# Substitutions in a minibinder against a colicin-like immunity protein

The surface in question is formed mostly by helices, with a little adjoining loop, and mixes small side chains with charged and aromatic ones. It belongs to a self-protective colicin-like immunity protein from an unclassified Butyrivibrio, of which the sequence here may be one domain. All structures and outcomes below are computed, and none has been tested in the laboratory.

Target: MEKVLGLFKELLQFFKNYGDSRITPQYKSLQGAIEYLESDALEEDKVDCIEACYRSLYPPREGLSEFYVFNKDADRMNEINSELERIKGELGRAVAAVLDQ

Starting binder, 64 residues: SIKDIIYLFYFLVEFIAISLLRRVRRAREEGEGEGEEESEELERRIEELASRLKELIWELADRV

Computed backbone of the complex, before any changes:
């Protein structure tokens, strides 16, 4: 639970730093999920919230699977997108662990 | 904004569908032999409705 919350926060901050209108839906979903996870909701409802938020990050088209940050400096661009891929990878594993319980 | 509201609907559809499916599955596990075929049908219906709603929400978002 705490790991997923932290990664949601990392991804939200990433979008604040580098995002654009293409991921506004994902940004709003992250905001709502973080607020819900920090509330007094039941643990099982928080797990449902995590699953819902994760699914909303990866819709049938666009979303995180197709998102890429452009930067005029190729080294900087690679650094930024490598950070995104790290967050995506860690998040997917953390969410899977929560849902397997 | 209108797009913000539409995106909240998308998240809400996911959340409600997941919660309903969990409740249906829990009821089946607690009810001995009762309604297994009906429970599986209800789960399928929930999944179909959620999928269809998400498609409509995406179509609406494209128009705004």
């Amino acid at each position: 639970m705490e790991k997923v919350l932290g990664l949601f926060k990392e991804l939200l901050q990433f979008f604040k730093n580098y995002g654009d209108s293409r991921i506004t839906p994902q940004y709003k979903s992250l905001q709502g999920a973080i607020e819900y996870l920090e509330s007094d909701a039941l643990e099982e409802d928080k797990v449902d919230c995590i699953e819902a938020c994760y699914r909303s990050l990866y819709p049938p088209r666009e979303g995180l699977s197709e998102f890429y940050v452009f930067n005029k400096d190729a080294d900087r661009m690679n650094e930024i997108n490598s950070e995104l891929e790290r967050i995506k990878g860690e998040l997917g594993r953390a969410v899977a662990a929560v849902l397997d319980q | 904004s209108i797009k913000d509201i539409i995106y909240l609907f998308y998240f809400l559809v996911e959340f409600i569908a997941i919660s309903l499916l969990r409740r249906v599955r829990r009821a089946r596990e607690e009810g001995e032999g009762e309604g297994e075929e009906e429970s599986e049908e209800l789960e399928r219906r929930i999944e179909e409705l959620a999928s269809r709603l998400k498609e409509l929400i995406w179509e609406l978002a494209d128009r705004v």

Every substitution is in the two-helix binder. Each trial is made on, and compared with, the current lead, meaning the best design so far. At first that is the starting binder, which has no reliable modelled position on the target.

## Trial 1: F15→L + R22→A

Is the F15→L + R22→A variant predicted to bind the target more strongly? No, it appears to bind more weakly. The first helix loses an aromatic ring and a positive charge. Neither design docks reliably, so no particular contact can be blamed.

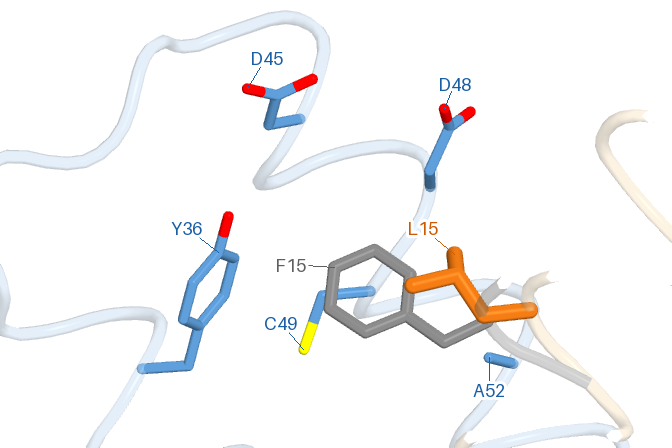
F15→L with target Y36, D48, C49 and A52, showing the old side chain in gray, the new one in orange and the target's residues in blue. The close-ups each come from a single predicted structure, whose polar contacts are dashed; the text goes by what most predictions agree on, which may be fewer bonds.

## Trial 2: Y10→F + E14→D + F15→I + W58→F

Is Y10→F + E14→D + F15→I + W58→F neutral for predicted binding? No, it's detrimental. The first helix gives up a hydroxyl, some acidic reach and a ring, while the second gets a smaller aromatic residue. Placement stays uncertain and offers no explanation.

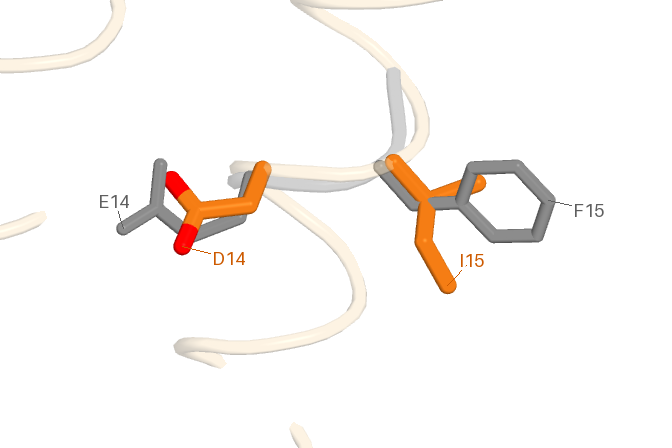
F15→I and E14→D, with the old binder laid onto the new pose and no target residue near enough to draw.

## Trial 3: I18→V + S19→M

Is predicted binding gained or reduced with I18→V + S19→M? Neither; it's about the same. One first-helix side chain shrinks while its neighbour grows longer and greasier. Both could be harmless, or their effects could cancel. The starting binder remains the current lead.

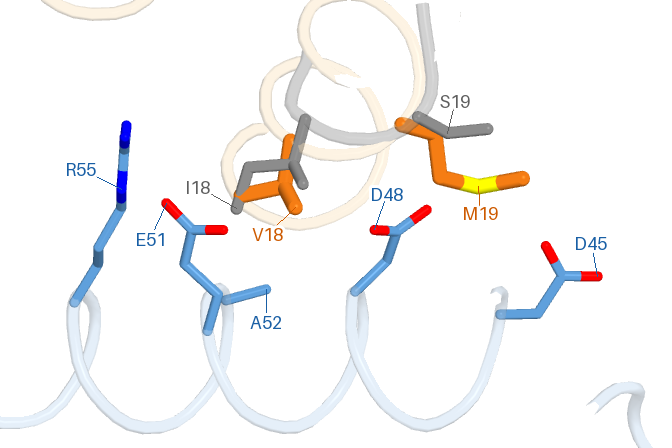
I18→V and S19→M with target D45, D48, E51, A52 and R55.

## Trial 4: F11→K + R22→A

With F11→K + R22→A, would the binder be expected to hold the target more firmly? No, less firmly. A flexible cation replaces a hydrophobic ring in the first helix, and the arginine is again removed. With no dependable complex, either could be responsible.

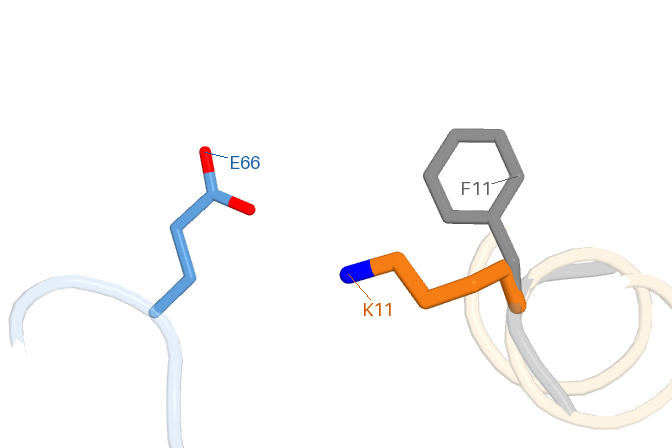
F11→K with target E66, the old binder laid onto the new pose.

## Trial 5: Y10→F + I18→T

How does Y10→F + I18→T alter predicted recognition of the target? Recognition worsens. Position 10 loses a hydroxyl, and position 18 gains one on a smaller branched side chain. The binder is still unplaced, so contacts cannot say why.

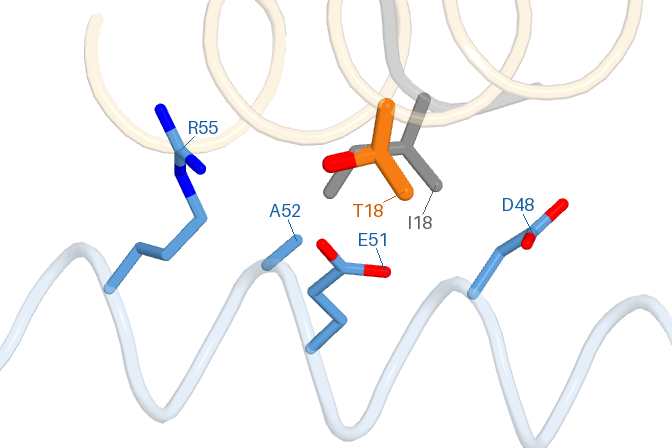
I18→T with target D48, E51, A52 and R55.

## Trial 6: F11→L + I18→Y

Is the F11→L + I18→Y variant predicted to bind more strongly? No, it appears weaker. In effect, a ring moves two turns along the first helix. The face stays largely hydrophobic, so its shape may matter, though there is no settled interface to confirm this.

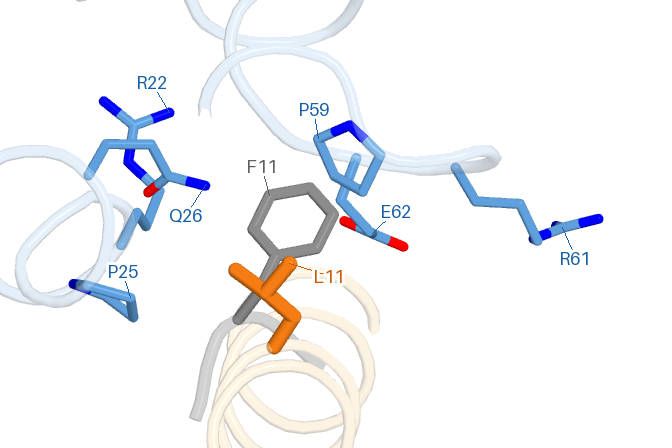
F11→L with target R22, P25, Q26 and P59, the old binder laid onto the new pose.

## Trial 7: R22→L

Is R22→L a neutral change for computed binding? No, it's detrimental, and this time the substitution stands alone. Leucine suits a helix but cannot form salt bridges. Since alanine here also featured in weaker variants, arginine's charge or reach probably helps, although no partner can yet be assigned.

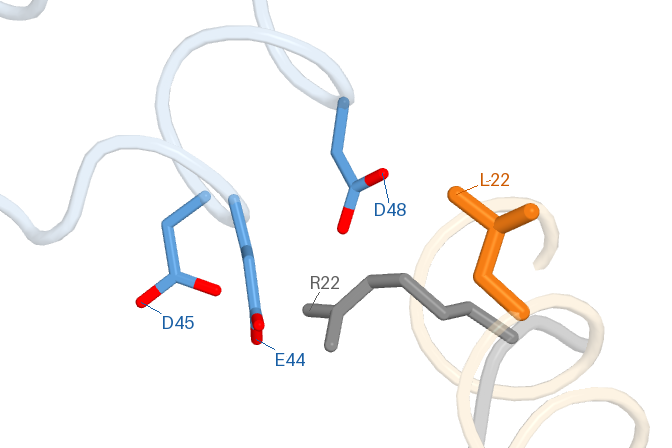
R22→L with target E44, D45 and D48.

## Trial 8: E14→L + I18→R + R26→Y + D62→E

Is modelled binding gained or reduced with E14→L + I18→R + R26→Y + D62→E? Reduced. Charged and hydrophobic positions are reshuffled along the first helix, and an acid near the end of the second is lengthened. No trustworthy arrangement emerges to separate these effects.

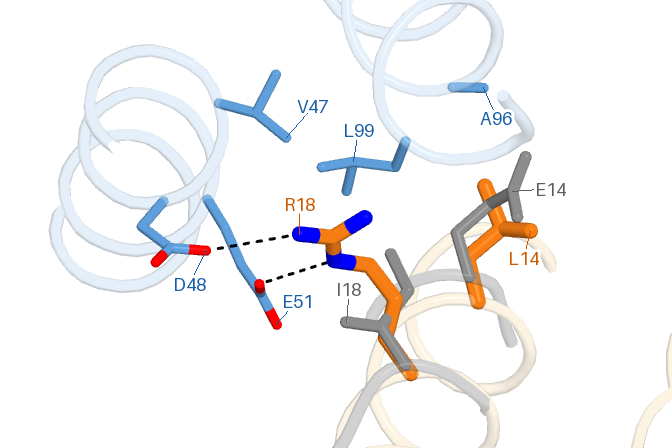
I18→R and E14→L with target V47, D48 and E51, the old binder laid onto the new pose.

## Trial 9: Y7→F + F11→Y

Would Y7→F + F11→Y give a firmer predicted hold? No, a looser one. Both rings stay, and only a hydroxyl shifts by one helical turn. Hydroxyls are costly to bury without a partner, but the docking is too uncertain to show whether that happens here.

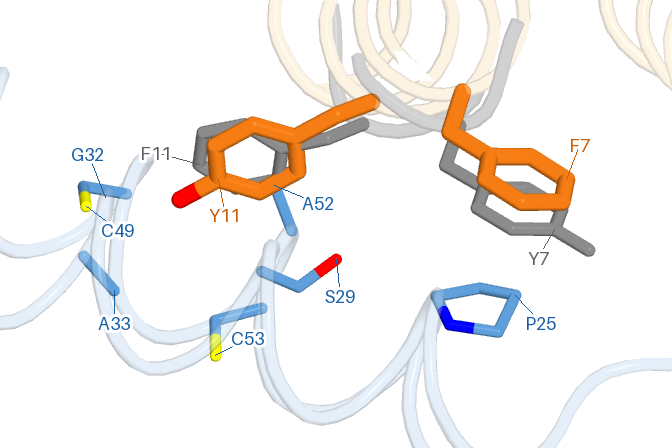
F11→Y and Y7→F with target P25, S29, G32, A33 and C53.

## Trial 10: D4→E + I18→V + R45→E + L56→E

How does D4→E + I18→V + R45→E + L56→E alter predicted recognition? Recognition improves, and the binder takes up a well-defined position for the first time. Its E4 lies against target K28, where glutamate reaches farther than aspartate could. Its V18 nestles among target D48, E51, A52 and R55.

Binder E45 and E56, on the second helix, make no lasting contact with the target and may act through overall charge or the binder's own fold. No single substitution earns the credit, and I18→V brought no gain when paired with S19→M. All four are carried forward in the current lead.

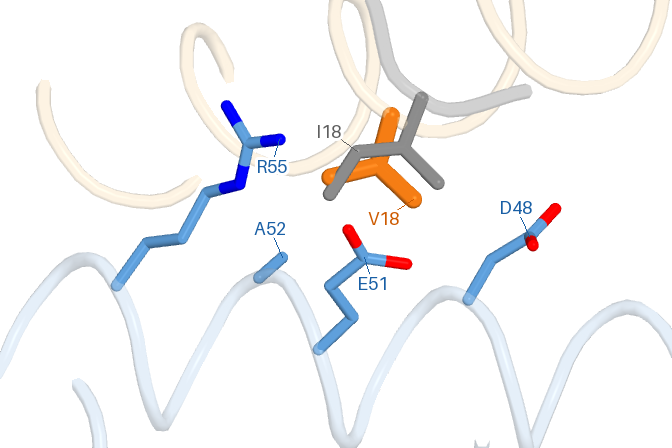
I18→V with target D48, E51, A52 and R55.

## Trial 11: E4→F + L8→F + E14→P + F15→V

Is the E4→F + L8→F + E14→P + F15→V variant predicted to bind more strongly? No, it appears far weaker, and the defined placement is lost. In the current lead, E4 rests on target K28, which L8 only grazes. Binder E14 sits on target A52, and F15 covers target Y36, D48, C49 and A52. Valine cannot span a ring's area, and proline tends to break a helix, so either is a plausible cause.

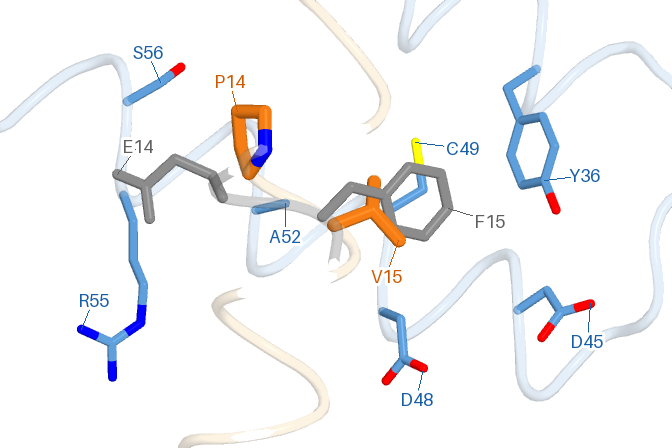
F15→V and E14→P with target Y36, D48, C49, A52 and R55.

## Trial 12: E4→H + L8→R + F15→L + R26→S

Is E4→H + L8→R + F15→L + R26→S neutral for predicted binding? No, it's detrimental, and docking becomes unreliable. Beside target K28, the binder loses an acid and gains a cation, which may be repelled. It also gives up the F15 ring and the salt bridge from its R26 to target E44. The share of each is unknown.

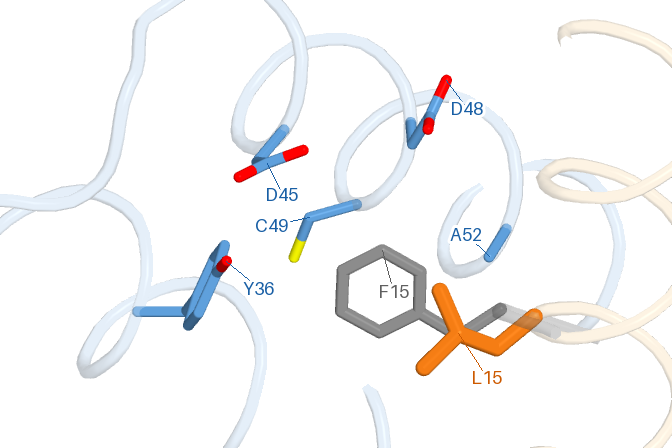
F15→L with target Y36, D48, C49 and A52.

## Trial 13: E14→K + R22→N

Is predicted binding gained or reduced with E14→K + R22→N? Greatly reduced, with no stable placement left. In the current lead, R22 lies along target E44 and D48 and forms salt bridges with both and with D45. Short, neutral asparagine cannot replace those bridges, and neither could alanine or leucine. Reversing the charge at binder position 14, over target A52, may add to the loss.

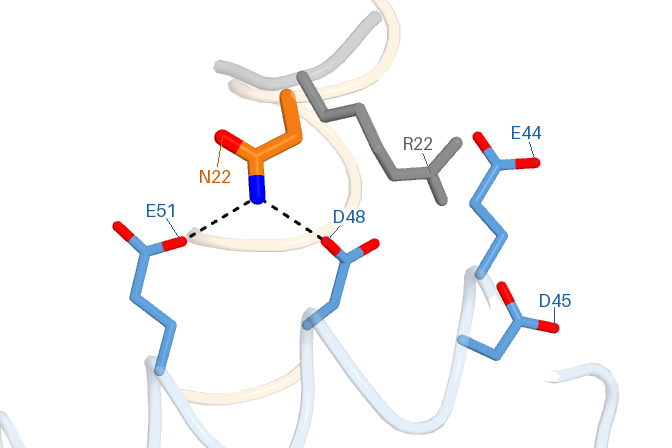
R22→N with target E44, D45, D48 and E51.

## Trial 14: L21→K

With L21→K, would the binder be expected to hold the target more firmly? Yes, more firmly. The first-helix leucine has no consistent target contact, and the lysine comes close to the like charge of target R55, so the contacts do not explain the gain. Perhaps a polar residue suits this edge of the interface better. The variant becomes the current lead.

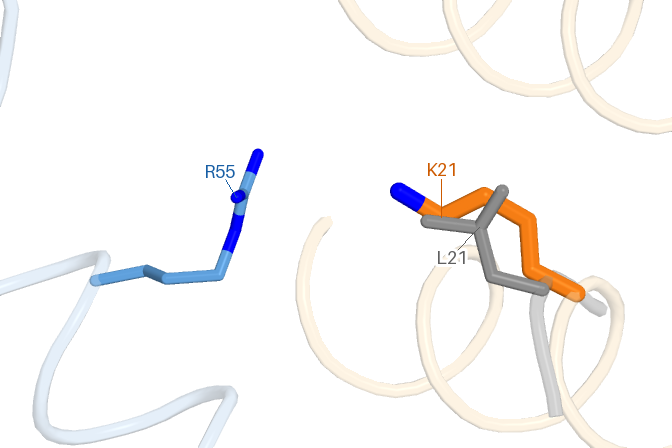
L21→K with target R55.

## Trial 15: R26→E + S51→D

How does R26→E + S51→D alter modelled recognition? Recognition improves. In the current lead, R26 no longer keeps its earlier bridge to target E44, so there is little to lose there. The new E26 sits near that same acid, while binder position 51, on the second helix, has no regular target contact before or after. Any benefit is presumably indirect. Both substitutions are kept.

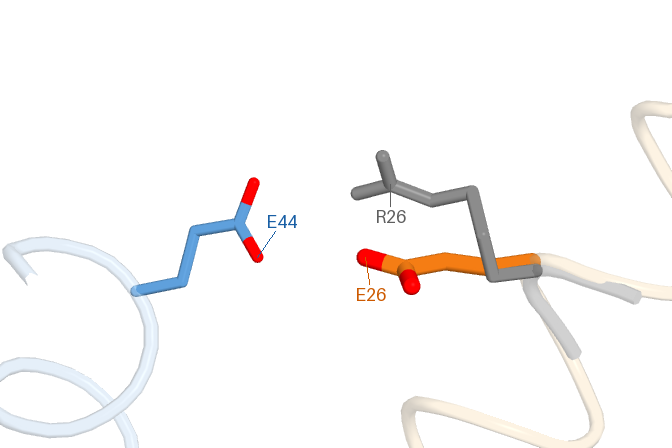
R26→E with target E44.

## Trial 16: E4→S + E14→K

Is the E4→S + E14→K variant predicted to bind more strongly? No, it appears much weaker and no longer docks convincingly. Binder E14 now forms a salt bridge with target R55 as well as resting on A52, and lysine would turn that attraction into repulsion. Both variants containing E14→K fare very poorly, but neither isolates it. Here serine also removes the long acid lying against target K28.

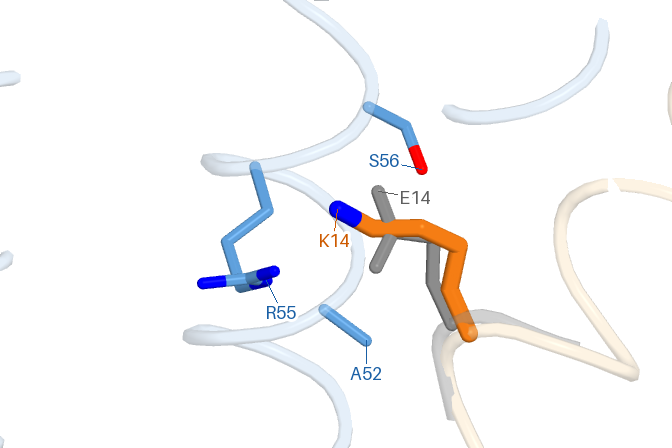
E14→K with target A52, R55 and S56, the variant laid onto the earlier design's pose.

## Trial 17: Y7→Q + F15→L

Is Y7→Q + F15→L neutral for computed binding? No, it's highly detrimental, and the binder's position becomes uncertain. Its Y7 had covered target T24, P25 and K28, while F15 covered target Y36, D48, C49 and A52. Glutamine and leucine lack broad, flat faces, so packing probably weakens at two points along the helix.

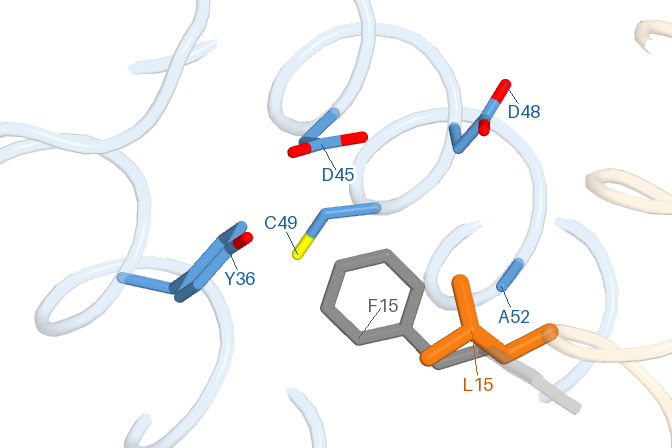
F15→L with target Y36, D48, C49 and A52.

## Trial 18: I6→L + W58→M

Is predicted binding gained or reduced with I6→L + W58→M? Gained. Binder position 6 makes no persistent target contact with either residue. On the second helix, W58 presses against target P25, whereas methionine just brushes it, so extra contact is not the explanation. Leucine may favor the helix, or flexible methionine may ease crowding. Both pass into the current lead.

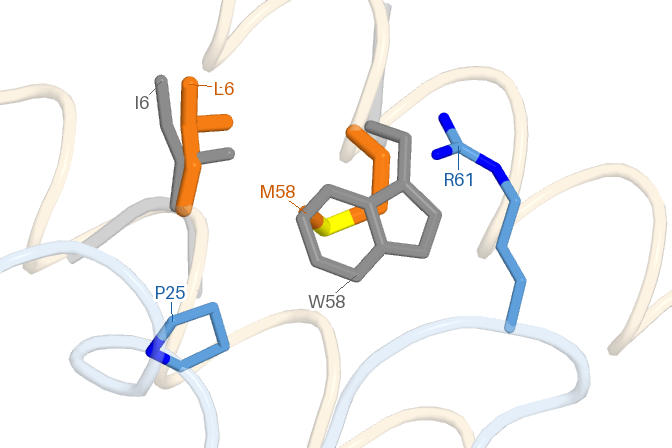
W58→M and I6→L with target P25 and R61.

## Trial 19: E4→R + L8→Y + V18→I + E47→R

Would E4→R + L8→Y + V18→I + E47→R give a firmer predicted hold? No, a far looser one, without a reliable placement. Two binder acids become cations: E4 beside target K28, and E47, whose salt bridge from the second helix reaches target R55. Repulsion at both is a reasonable inference. Bulk is also added at position 8, which skims target K28, and at 18, which fits against target D48, E51 and A52.

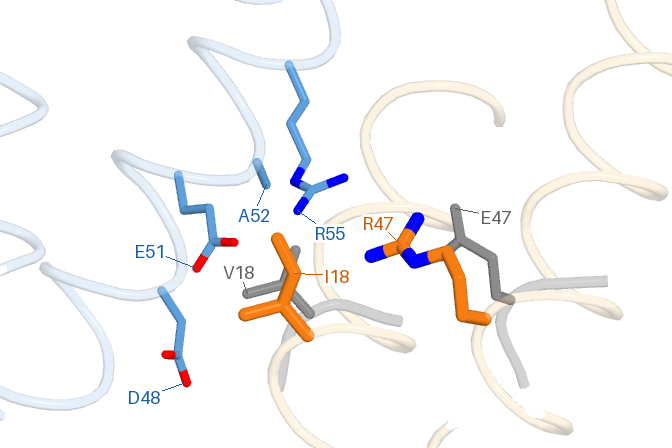
V18→I and E47→R with target D48, E51, A52 and R55.

## The final design

The best design comes from trial 18 and carries D4→E + I6→L + I18→V + L21→K + R26→E + R45→E + S51→D + L56→E + W58→M. It is predicted to bind far better than the start, with a confidently modelled interface.

Final binder: SIKEILYLFYFLVEFIAVSLKRRVREAREEGEGEGEEESEELEREIEELADRLKEEIMELADRV

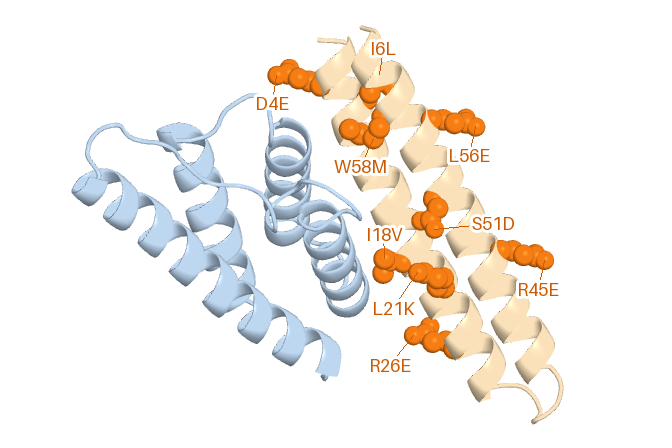
The final complex, with the target pale blue, the binder pale orange and the side chains that differ from the start as orange spheres.

## What this target wants from a binder

The predictions favor one helix presenting an aromatic face. Binder Y7 covers target T24, P25 and K28, and Y10 rests on target S56. F11 lies over the small target residues S29, G32, A33, A52 and C53, which leave room for a ring. F15 covers target Y36, D48, C49 and A52, and compact V18 continues the stripe. These preferences come from contacts and combined substitutions, so each alone is less certain.

Around that face, the predictions favor matched charges: binder R22 for the target's E44, D45 and D48, binder E14 and E47 for target R55, and binder E4 beside target K28. At the margins, like charges are tolerated, as binder K21 and K54 near target R55 and binder E26 near target E44 show. Several retained substitutions make no steady target contact, so the rest of the binder also deserves attention.

The predictions argue against removing the rings at binder positions 7, 11 and 15, neutralising R22, placing cations at 4, 14 or 47, or putting proline in the binding helix.